Target, an arsenate reductase from a Xanthomonadales bacterium: MLTVYGIKQCDTCRKALKWLEAQGIDHRFHDFRVDGLSADLLQNWLGSPYAGKVVNRRSTTWRQLSDEQRQLEGAELVELLLERPTLIKRPVFTRDEIVAIGFKPAELAEL

Starting binder, a nanobody: DVQLQASGGGSVQAGGSLRLSCVASQNISDFQYMGWYRQVPGSQRERVALIVNADIAYAGSVEGRFTISRDNAKNSIYLQMNNLKPEDSAVYYCRAFLGIAYWGQGTQVTVSS

Predicted structure:
């Protein structure tokens, strides 16, 4: 079962969901703001091979961070992501573990 | 609603110790994180210590001197402050996060030389 994490109002998440439906790919959506965002999930993602891709360094929210905030790791980074989930690159695609981050149809077609 | 009650502040000479307590109105296992923050007048609040599940982080200025801990049975977190310095003088606040941040009332810590 493919799980798509993101924010429902995000254009990229909407495009990803439409694409998955058009491909007939069975999936469910988890909205950070409606369904919640757990410290456990973020710790798992930050401990995975995808750790370097979890934070969206191109976001407006990222540009508003101080130099100290941009260098946070571990528990301090989890705290920041929970408070500002728009820092999280989305959508995040999982099958138990992350299989892709960001909507790139060519990569998703290989799943 | 979530209520946090911080206590244990006071006056102490440099080199002394204090233990702060923060009691939550609900099970602290419900929170995504909890922590201690401090504020000197005219400055923004700074993080002192943070617990996220099994992970703990400290501000560099307090590392090795302060210890955060929790007691789920008492719905409490603590901050053991050893080898206190005048620069540790501040109002200390506890914080808990569950979708939004909740702050306790401050407790004053004053360290004299």

Arsenate reductases convert arsenate to arsenite. The structures and the binding outcomes described here all came from computer prediction, and none was measured in a laboratory. Each step tried one or two replacements in the best design so far, and a change was kept only if predicted binding improved.

In the starting model, the nanobody sat against two helical stretches of the target. One offered D40 and Q43, with L37 in the loop just before it. The other ran from A75 to E83 and mixed greasy residues (A75, V78, L82) with acidic ones (E76, E79, E83).

The binder met this surface with all three of its loops. From CDR1, Q32 and Y33 reached the L82 end, where Y33 also hydrogen-bonded to E83. From CDR2, L50 lay against A75, E76 and E79, V52 nestled against A75 and V78, and N53 and D55 hydrogen-bonded to the D40/Q43 side. From CDR3, R95 formed salt bridges with E79 and E83, and F97 rested on L82 and E83. The framework residues Y37 and R47 added polar contacts to the acidic helix.

## Step 1: L50Q + F97I

Under L50Q + F97I, the interface with the target was predicted to become much weaker. L50 had lain against A75, E76 and E79, and F97 against L82 and E83. The model could not place either new side chain with confidence. Glutamine is more polar than leucine, and isoleucine lacks phenylalanine's ring, so both greasy contacts may have suffered. The pair was tested together, so the blame cannot be divided.

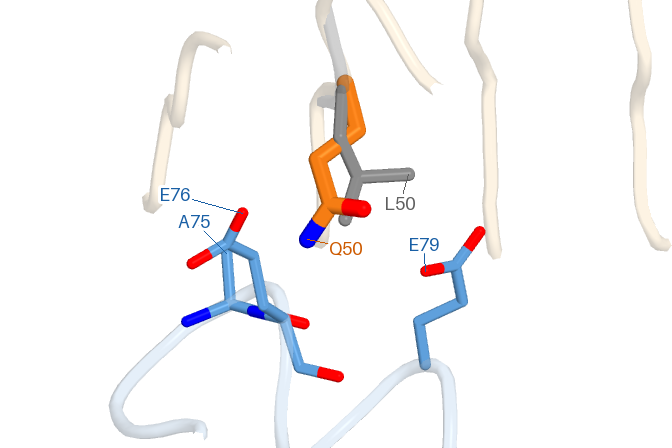
L50Q, with the old side chain in gray, the new one in orange and target residues A75, E76 and E79 in blue, laid onto the earlier design's pose. Dashes in these pictures mark polar contacts in a single prediction; the text goes by what most predictions agree on, which may be fewer bonds.

## Step 2: N53R

A long, positively charged side chain for a short, neutral one: N53R in the binder was predicted to weaken binding to the target. N53 had hydrogen-bonded to D40 and Q43. R53 made a salt bridge with D40 and lay along A39, D40 and Q43, but those hydrogen bonds were gone. Nearby, the binder's Q32 moved off L82 and toward S38 and A39. The new charge pairing probably did not repay what asparagine had supplied.

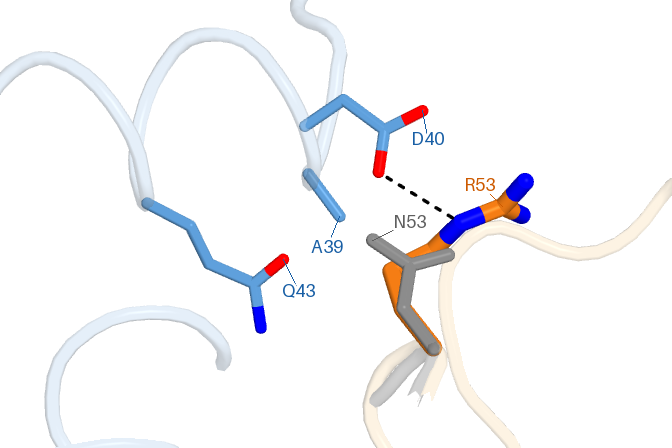
N53R beside target residues A39, D40 and Q43.

## Step 3: F97L

The F97L change was predicted to hurt binding badly. F97 had rested on the target's L82 and E83, while L97 had no reliable placement in the model. Leucine is greasy too, but it has no aromatic ring and offers nothing polar to E83, which may be why it was a poor substitute.

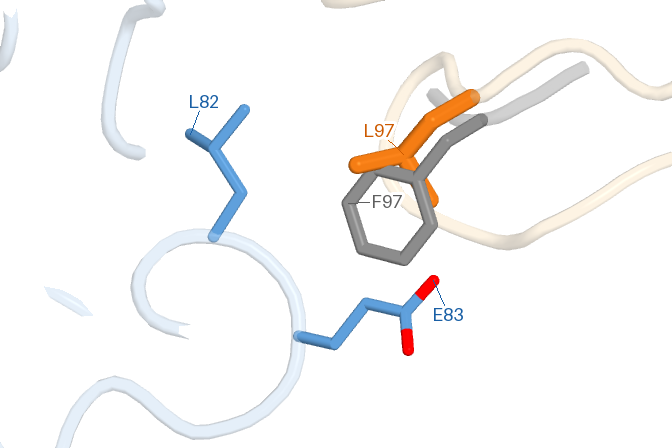
F97L beside target residues L82 and E83.

## Step 4: L50I

With L50I in place, predicted binding fell. The listed contacts were the same before and after: both side chains touched A75, E76 and E79 on the target. Leucine and isoleucine are also equally greasy and equal in size, differing only in where they branch. The contacts do not explain the loss, though it hints that this spot is sensitive to shape.

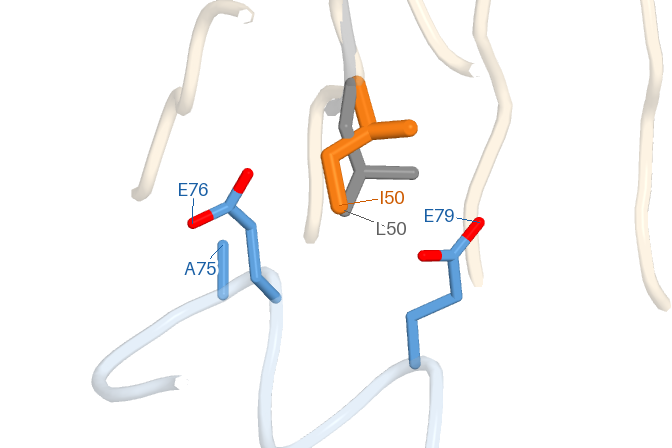
L50I beside target residues A75, E76 and E79.

## Step 5: N53K + F97Y

Under N53K + F97Y, the interface with the target was predicted to become weaker. K53 touched A39, D40 and Q43 but showed none of the hydrogen bonds N53 had made to D40 and Q43. Y97 kept phenylalanine's contacts with L82 and E83 and added a hydrogen bond to the backbone of L82. The losses at 53 may have outweighed the gain at 97, but this paired test cannot confirm it.

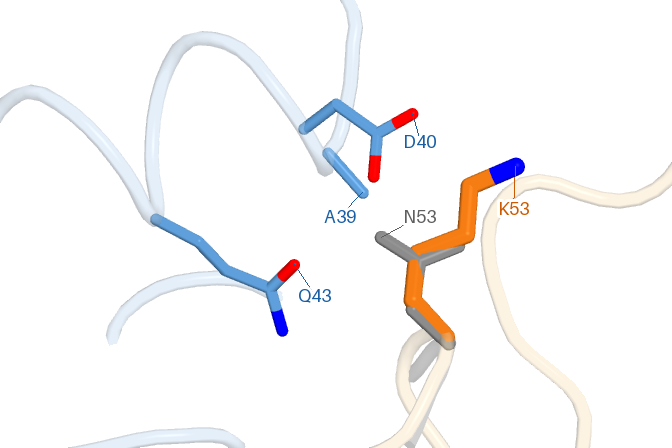
N53K, from the N53K + F97Y step, beside target residues A39, D40 and Q43.

## Step 6: N53S + D55N

Two small polar swaps in CDR2: N53S + D55N in the binder was predicted to weaken binding to the target severely. N53 had hydrogen-bonded to D40 and Q43, and D55 to Q43. Neither replacement settled into a trustworthy position. Serine is shorter than asparagine, and asparagine lacks aspartate's charge, so this polar network may have come apart. Which replacement did more harm is unknown.

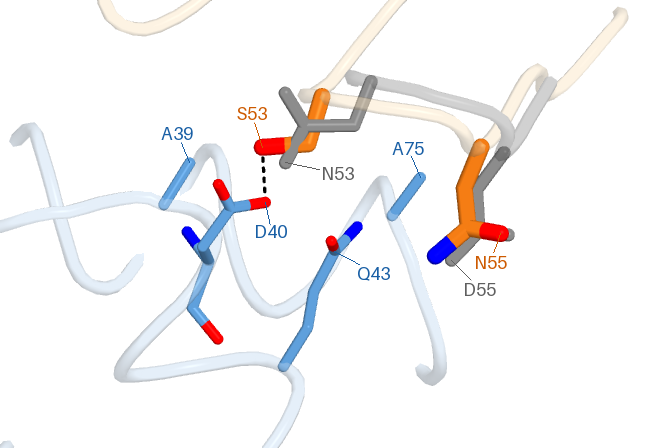
N53S + D55N beside target residues A39, D40, Q43 and A75.

## Step 7: F97H

The F97H change was predicted to help binding, so H97 was carried forward. On paper this is surprising, because H97 only grazed L82 and E83, where F97 had rested more fully. Q32 shifted as well, trading its hydrogen bond to the backbone of L37 for one to the backbone of A39 and touching S38. A similar shift accompanied N53R, which was predicted to be worse, so it cannot account for the gain by itself. The contacts leave this result largely unexplained.

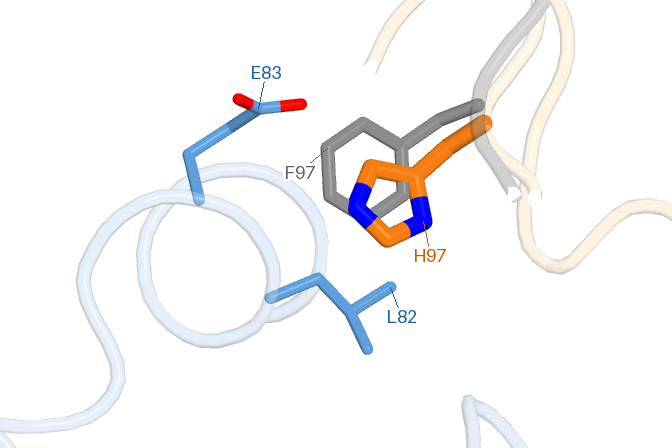
F97H beside target residues L82 and E83.

## Step 8: G99R

With G99R in place, predicted binding fell sharply. G99 had made no steady contact with the target. R99 gained a hydrogen bond to the backbone of D35, and its own backbone hydrogen-bonded with that of L37. Meanwhile Q32 lost its contacts with S38, A39 and L82 and touched D40 instead, while Y33 picked up contacts with A39 and V78. The new bonds probably came at the expense of a better-fitting CDR1. G99 stayed.

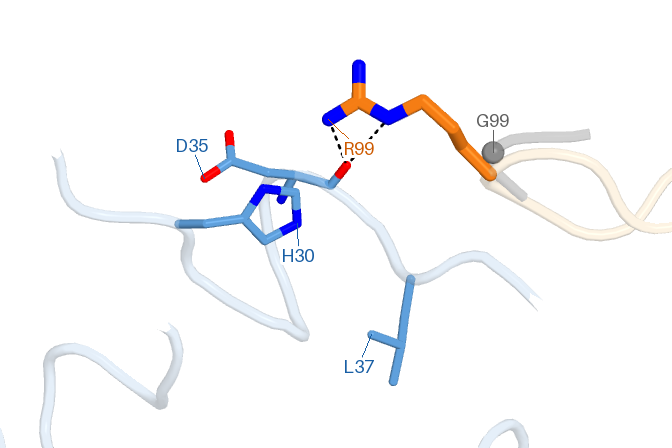
G99R beside target residues H30, D35 and L37, with the old binder laid onto the new pose.

## Step 9: L50H + V52N

Under L50H + V52N, the interface with the target was predicted to become much weaker. L50 had covered A75, E76 and E79. V52 had touched A75 and V78, while its backbone hydrogen-bonded to Q43. The model was unsure where either new side chain belonged. Both replacements put polar groups where greasy ones had been, a likely mismatch with A75 and V78, though the two effects cannot be separated.

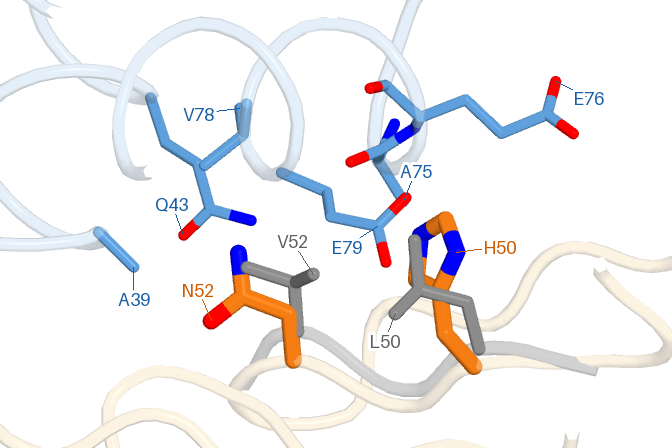
L50H + V52N beside target residues A39, Q43, A75, E76, V78 and E79, laid onto the earlier design's pose.

## Step 10: V52Q

A polar side chain for a greasy one, this time alone: V52Q in the binder was predicted to weaken binding to the target severely. Valine's contacts with A75 and V78 gave way to a glutamine with no dependable position. Glutamine is both longer and more polar than valine, so it probably suited this small greasy patch poorly.

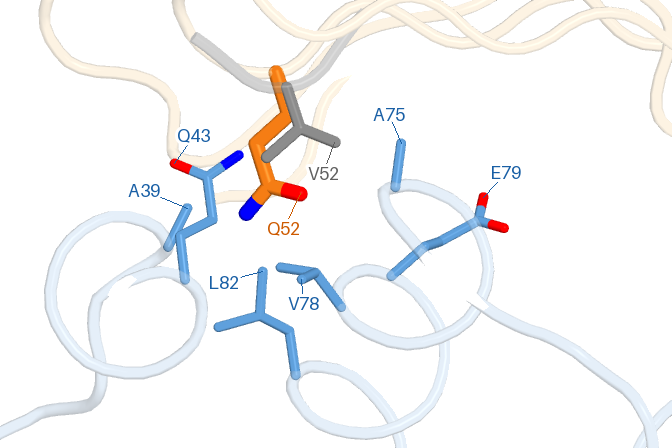
V52Q beside target residues A39, Q43, A75, V78, E79 and L82, laid onto the earlier design's pose.

## Step 11: A57Q

The A57Q change was predicted to hurt binding badly. A57 had made a modest contact with E76. Q57 touched both E76 and A75, yet Q32, over in CDR1, lost its contact with L82. More contact at the edited position did not mean a better interface. Perhaps the larger side chain crowded a place that suited a small one.

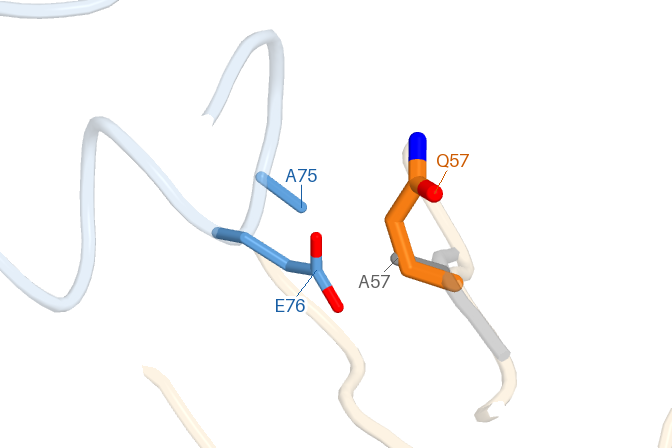
A57Q beside target residues A75 and E76.

## Step 12: V52Y + A101K

With V52Y + A101K in place, predicted binding fell sharply. V52 had its greasy contacts with A75 and V78 and its backbone bond to Q43, while A101 had only brushed E83. Neither Y52 nor K101 could be positioned confidently. Tyrosine is much bulkier than valine and may not have fitted, but the lysine's share of the loss is unknown.

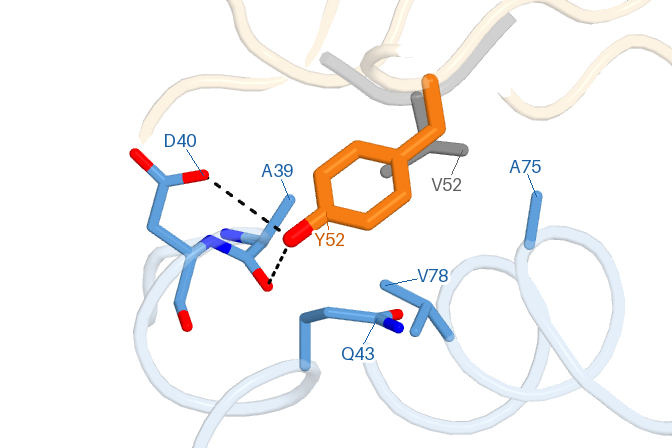
V52Y, from the V52Y + A101K step, beside target residues A39, D40, Q43, A75 and V78.

## Step 13: Q32D

Under Q32D, the interface with the target was predicted to become stronger, and D32 joined H97 in the best design so far. Q32 had touched S38 and L82 and hydrogen-bonded to the backbone of A39. D32 kept all of that and added contact with the A39 side chain, while V52 gained contact with Q43. Aspartate's negative charge may have strengthened the hydrogen bond, though the listed contacts changed only a little.

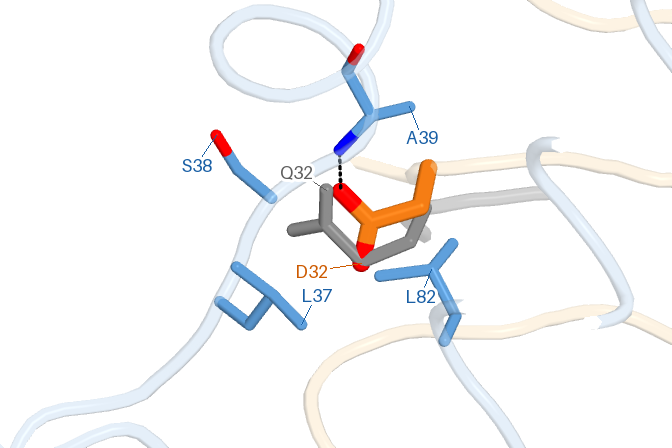
Q32D beside target residues L37, S38, A39 and L82.

## Step 14: V52L + N53R

Two neighbors in CDR2 replaced at once: V52L + N53R in the binder was predicted to weaken binding to the target. L52 reached A39, Q43, A75 and V78, more residues than valine had, but the backbone hydrogen bond to Q43 disappeared. R53 made a salt bridge with D40 in place of asparagine's hydrogen bonds to D40 and Q43. The lost hydrogen bonds may have mattered more than the added bulk and charge, but the pair does not show which replacement cost more.

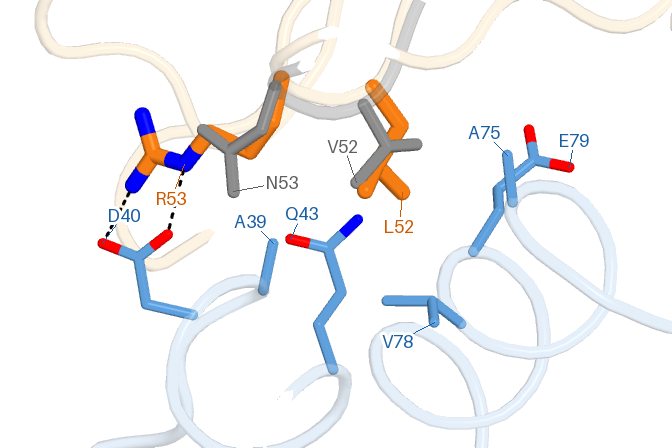
V52L + N53R beside target residues A39, D40, Q43, A75, V78 and E79.

## Step 15: Y33D

The Y33D change was predicted to hurt binding badly. Y33 had covered E79 and L82 and hydrogen-bonded to E83. D33 had no secure placement. Aspartate is small and negatively charged, so it would lose the aromatic contact and probably be repelled by the nearby glutamates.

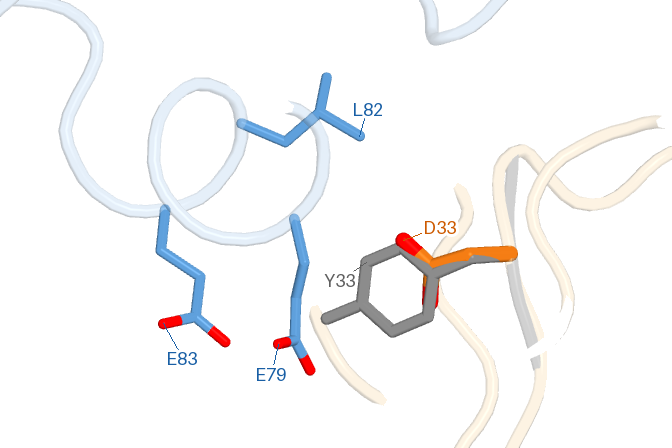
Y33D beside target residues E79, L82 and E83, laid onto the earlier design's pose.

## Step 16: Y33M + L50D

With Y33M + L50D in place, predicted binding fell sharply. Methionine is greasy but cannot replace tyrosine's hydrogen bond to E83. Aspartate put a negative charge where L50 had lain against A75, E76 and E79. Neither side chain found a clear resting place. Both changes look unfavorable on chemical grounds, but their effects were not separated.

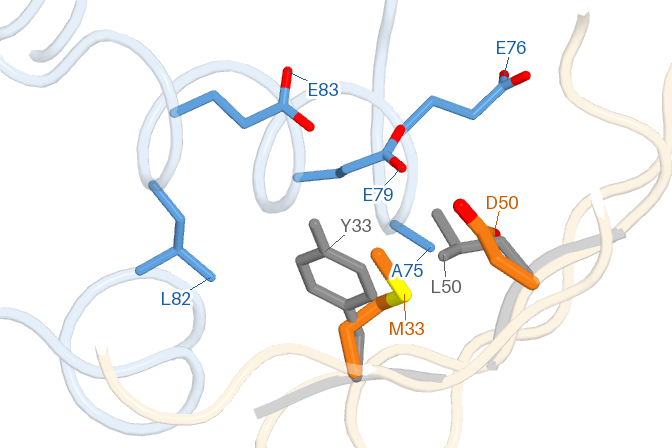
Y33M + L50D beside target residues A75, E76, E79, L82 and E83, laid onto the earlier design's pose.

## Step 17: Y33E

Under Y33E, the interface with the target was predicted to become much weaker. Glutamate is longer than the aspartate tried earlier, but it carries the same negative charge, and its position in the model was equally uncertain. Repulsion from E79 and E83, together with the loss of tyrosine's ring, is the likely reason.

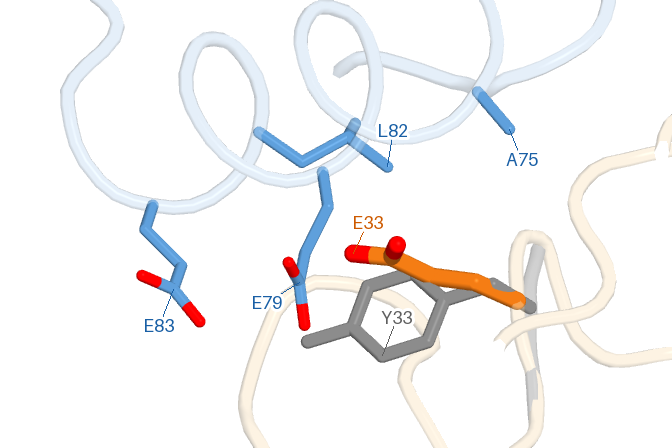
Y33E beside target residues A75, E79, L82 and E83, laid onto the earlier design's pose.

## Step 18: V52L

One greasy side chain for a slightly larger one: V52L in the binder was predicted to weaken binding to the target. L52 touched A39, Q43, A75 and V78, but the backbone hydrogen bond to Q43 was lost, just as it was when V52L was paired with N53R. This solo test shows that V52L was unfavorable without any help from N53R. The extra size may have disturbed the backbone's position.

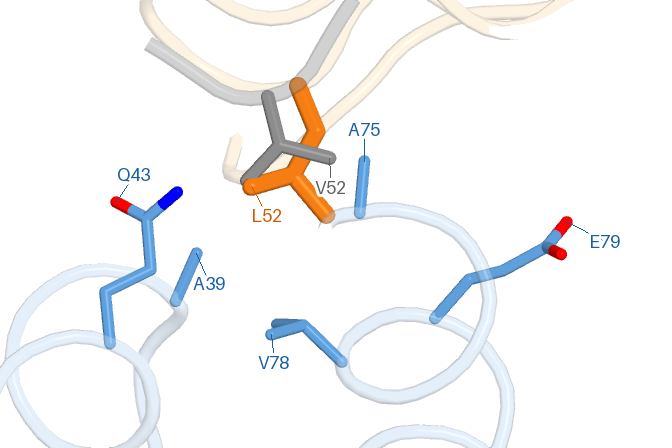
V52L beside target residues A39, Q43, A75, V78 and E79.

## Step 19: H97R + G99R

The H97R + G99R change was predicted to help binding, and both arginines were kept. H97 had touched only L82. R97 kept that contact, hydrogen-bonded to the backbone of L82 and formed a salt bridge with E83, while Y33 gained contact with E83. R99 made no steady contact with the target. A positive charge beside E83 is a sensible reason for the gain, but H97R was never tested alone. G99R alone had been predicted to be much worse, though that was before Q32D.

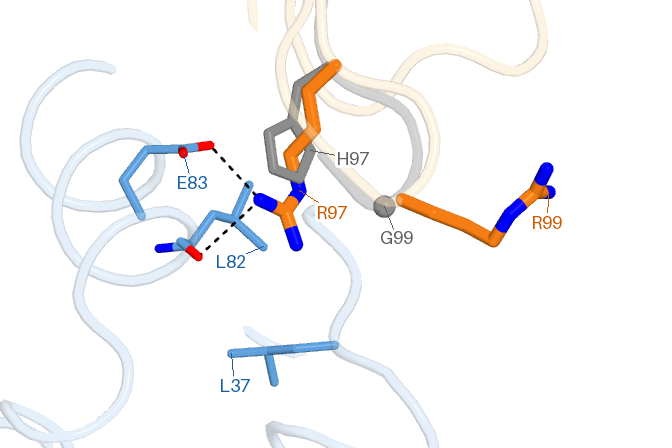
H97R + G99R beside target residues L37, L82 and E83.

## The finished design

The best design overall carried Q32D, F97R and G99R, and its predicted binding was far better than the starting design's.

Final binder: DVQLQASGGGSVQAGGSLRLSCVASQNISDFDYMGWYRQVPGSQRERVALIVNADIAYAGSVEGRFTISRDNAKNSIYLQMNNLKPEDSAVYYCRARLRIAYWGQGTQVTVSS

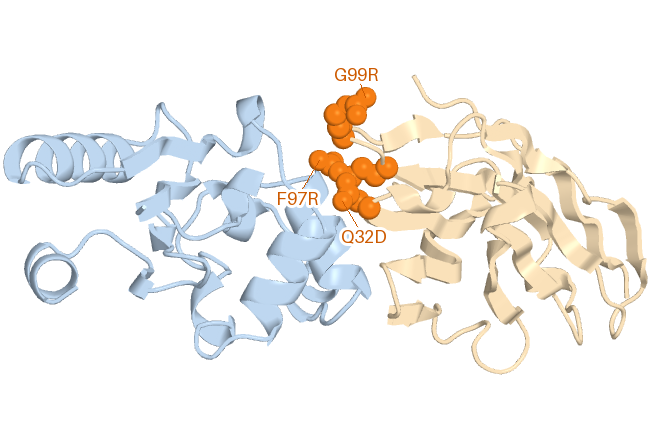
The whole final complex, with the target in pale blue, the binder in pale orange and the side chains that differ from the start shown as orange spheres.

## What this target wants from a binder

The predictions favor a binder that matches the target's mix of greasy and acidic surface. Along the helix from A75 to E83, that means positive charge near the glutamates. R47 and R95 supplied it throughout, and the final model added R97 beside E83. At 97, leucine was clearly disfavored, histidine was favored over phenylalanine, and arginine was favored in combination with G99R. The value of R99 itself remains open.

Position 33 favors tyrosine, which covers E79 and L82 and hydrogen-bonds to E83. Acidic replacements there were strongly disfavored. Position 50 favors leucine: even isoleucine was predicted to be worse, and the polar or acidic options fared badly, though only in paired tests.

Position 52 favors valine, small and greasy enough for A75 and V78, with its backbone bonded to Q43. Leucine was worse and glutamine much worse. Position 57 favors a small residue, since glutamine was costly there despite its extra contact.

On the D40/Q43 side, N53 is best left alone. Arginine was predicted to be worse even with a salt bridge to D40, and lysine and serine did no better in paired tests. D55 also appears worth keeping, though its only replacement was tested alongside N53S. At 32, aspartate was favored over glutamine, holding the backbone of A39.

The broader lesson is that adding contacts is not enough. Several replacements touched more of the target and were still predicted to bind less well, often when an established hydrogen bond or a neighboring contact was lost. The predictions favor keeping the close-fitting CDR2 intact, keeping acidic side chains away from the glutamates, and placing positive charge where it can reach E83.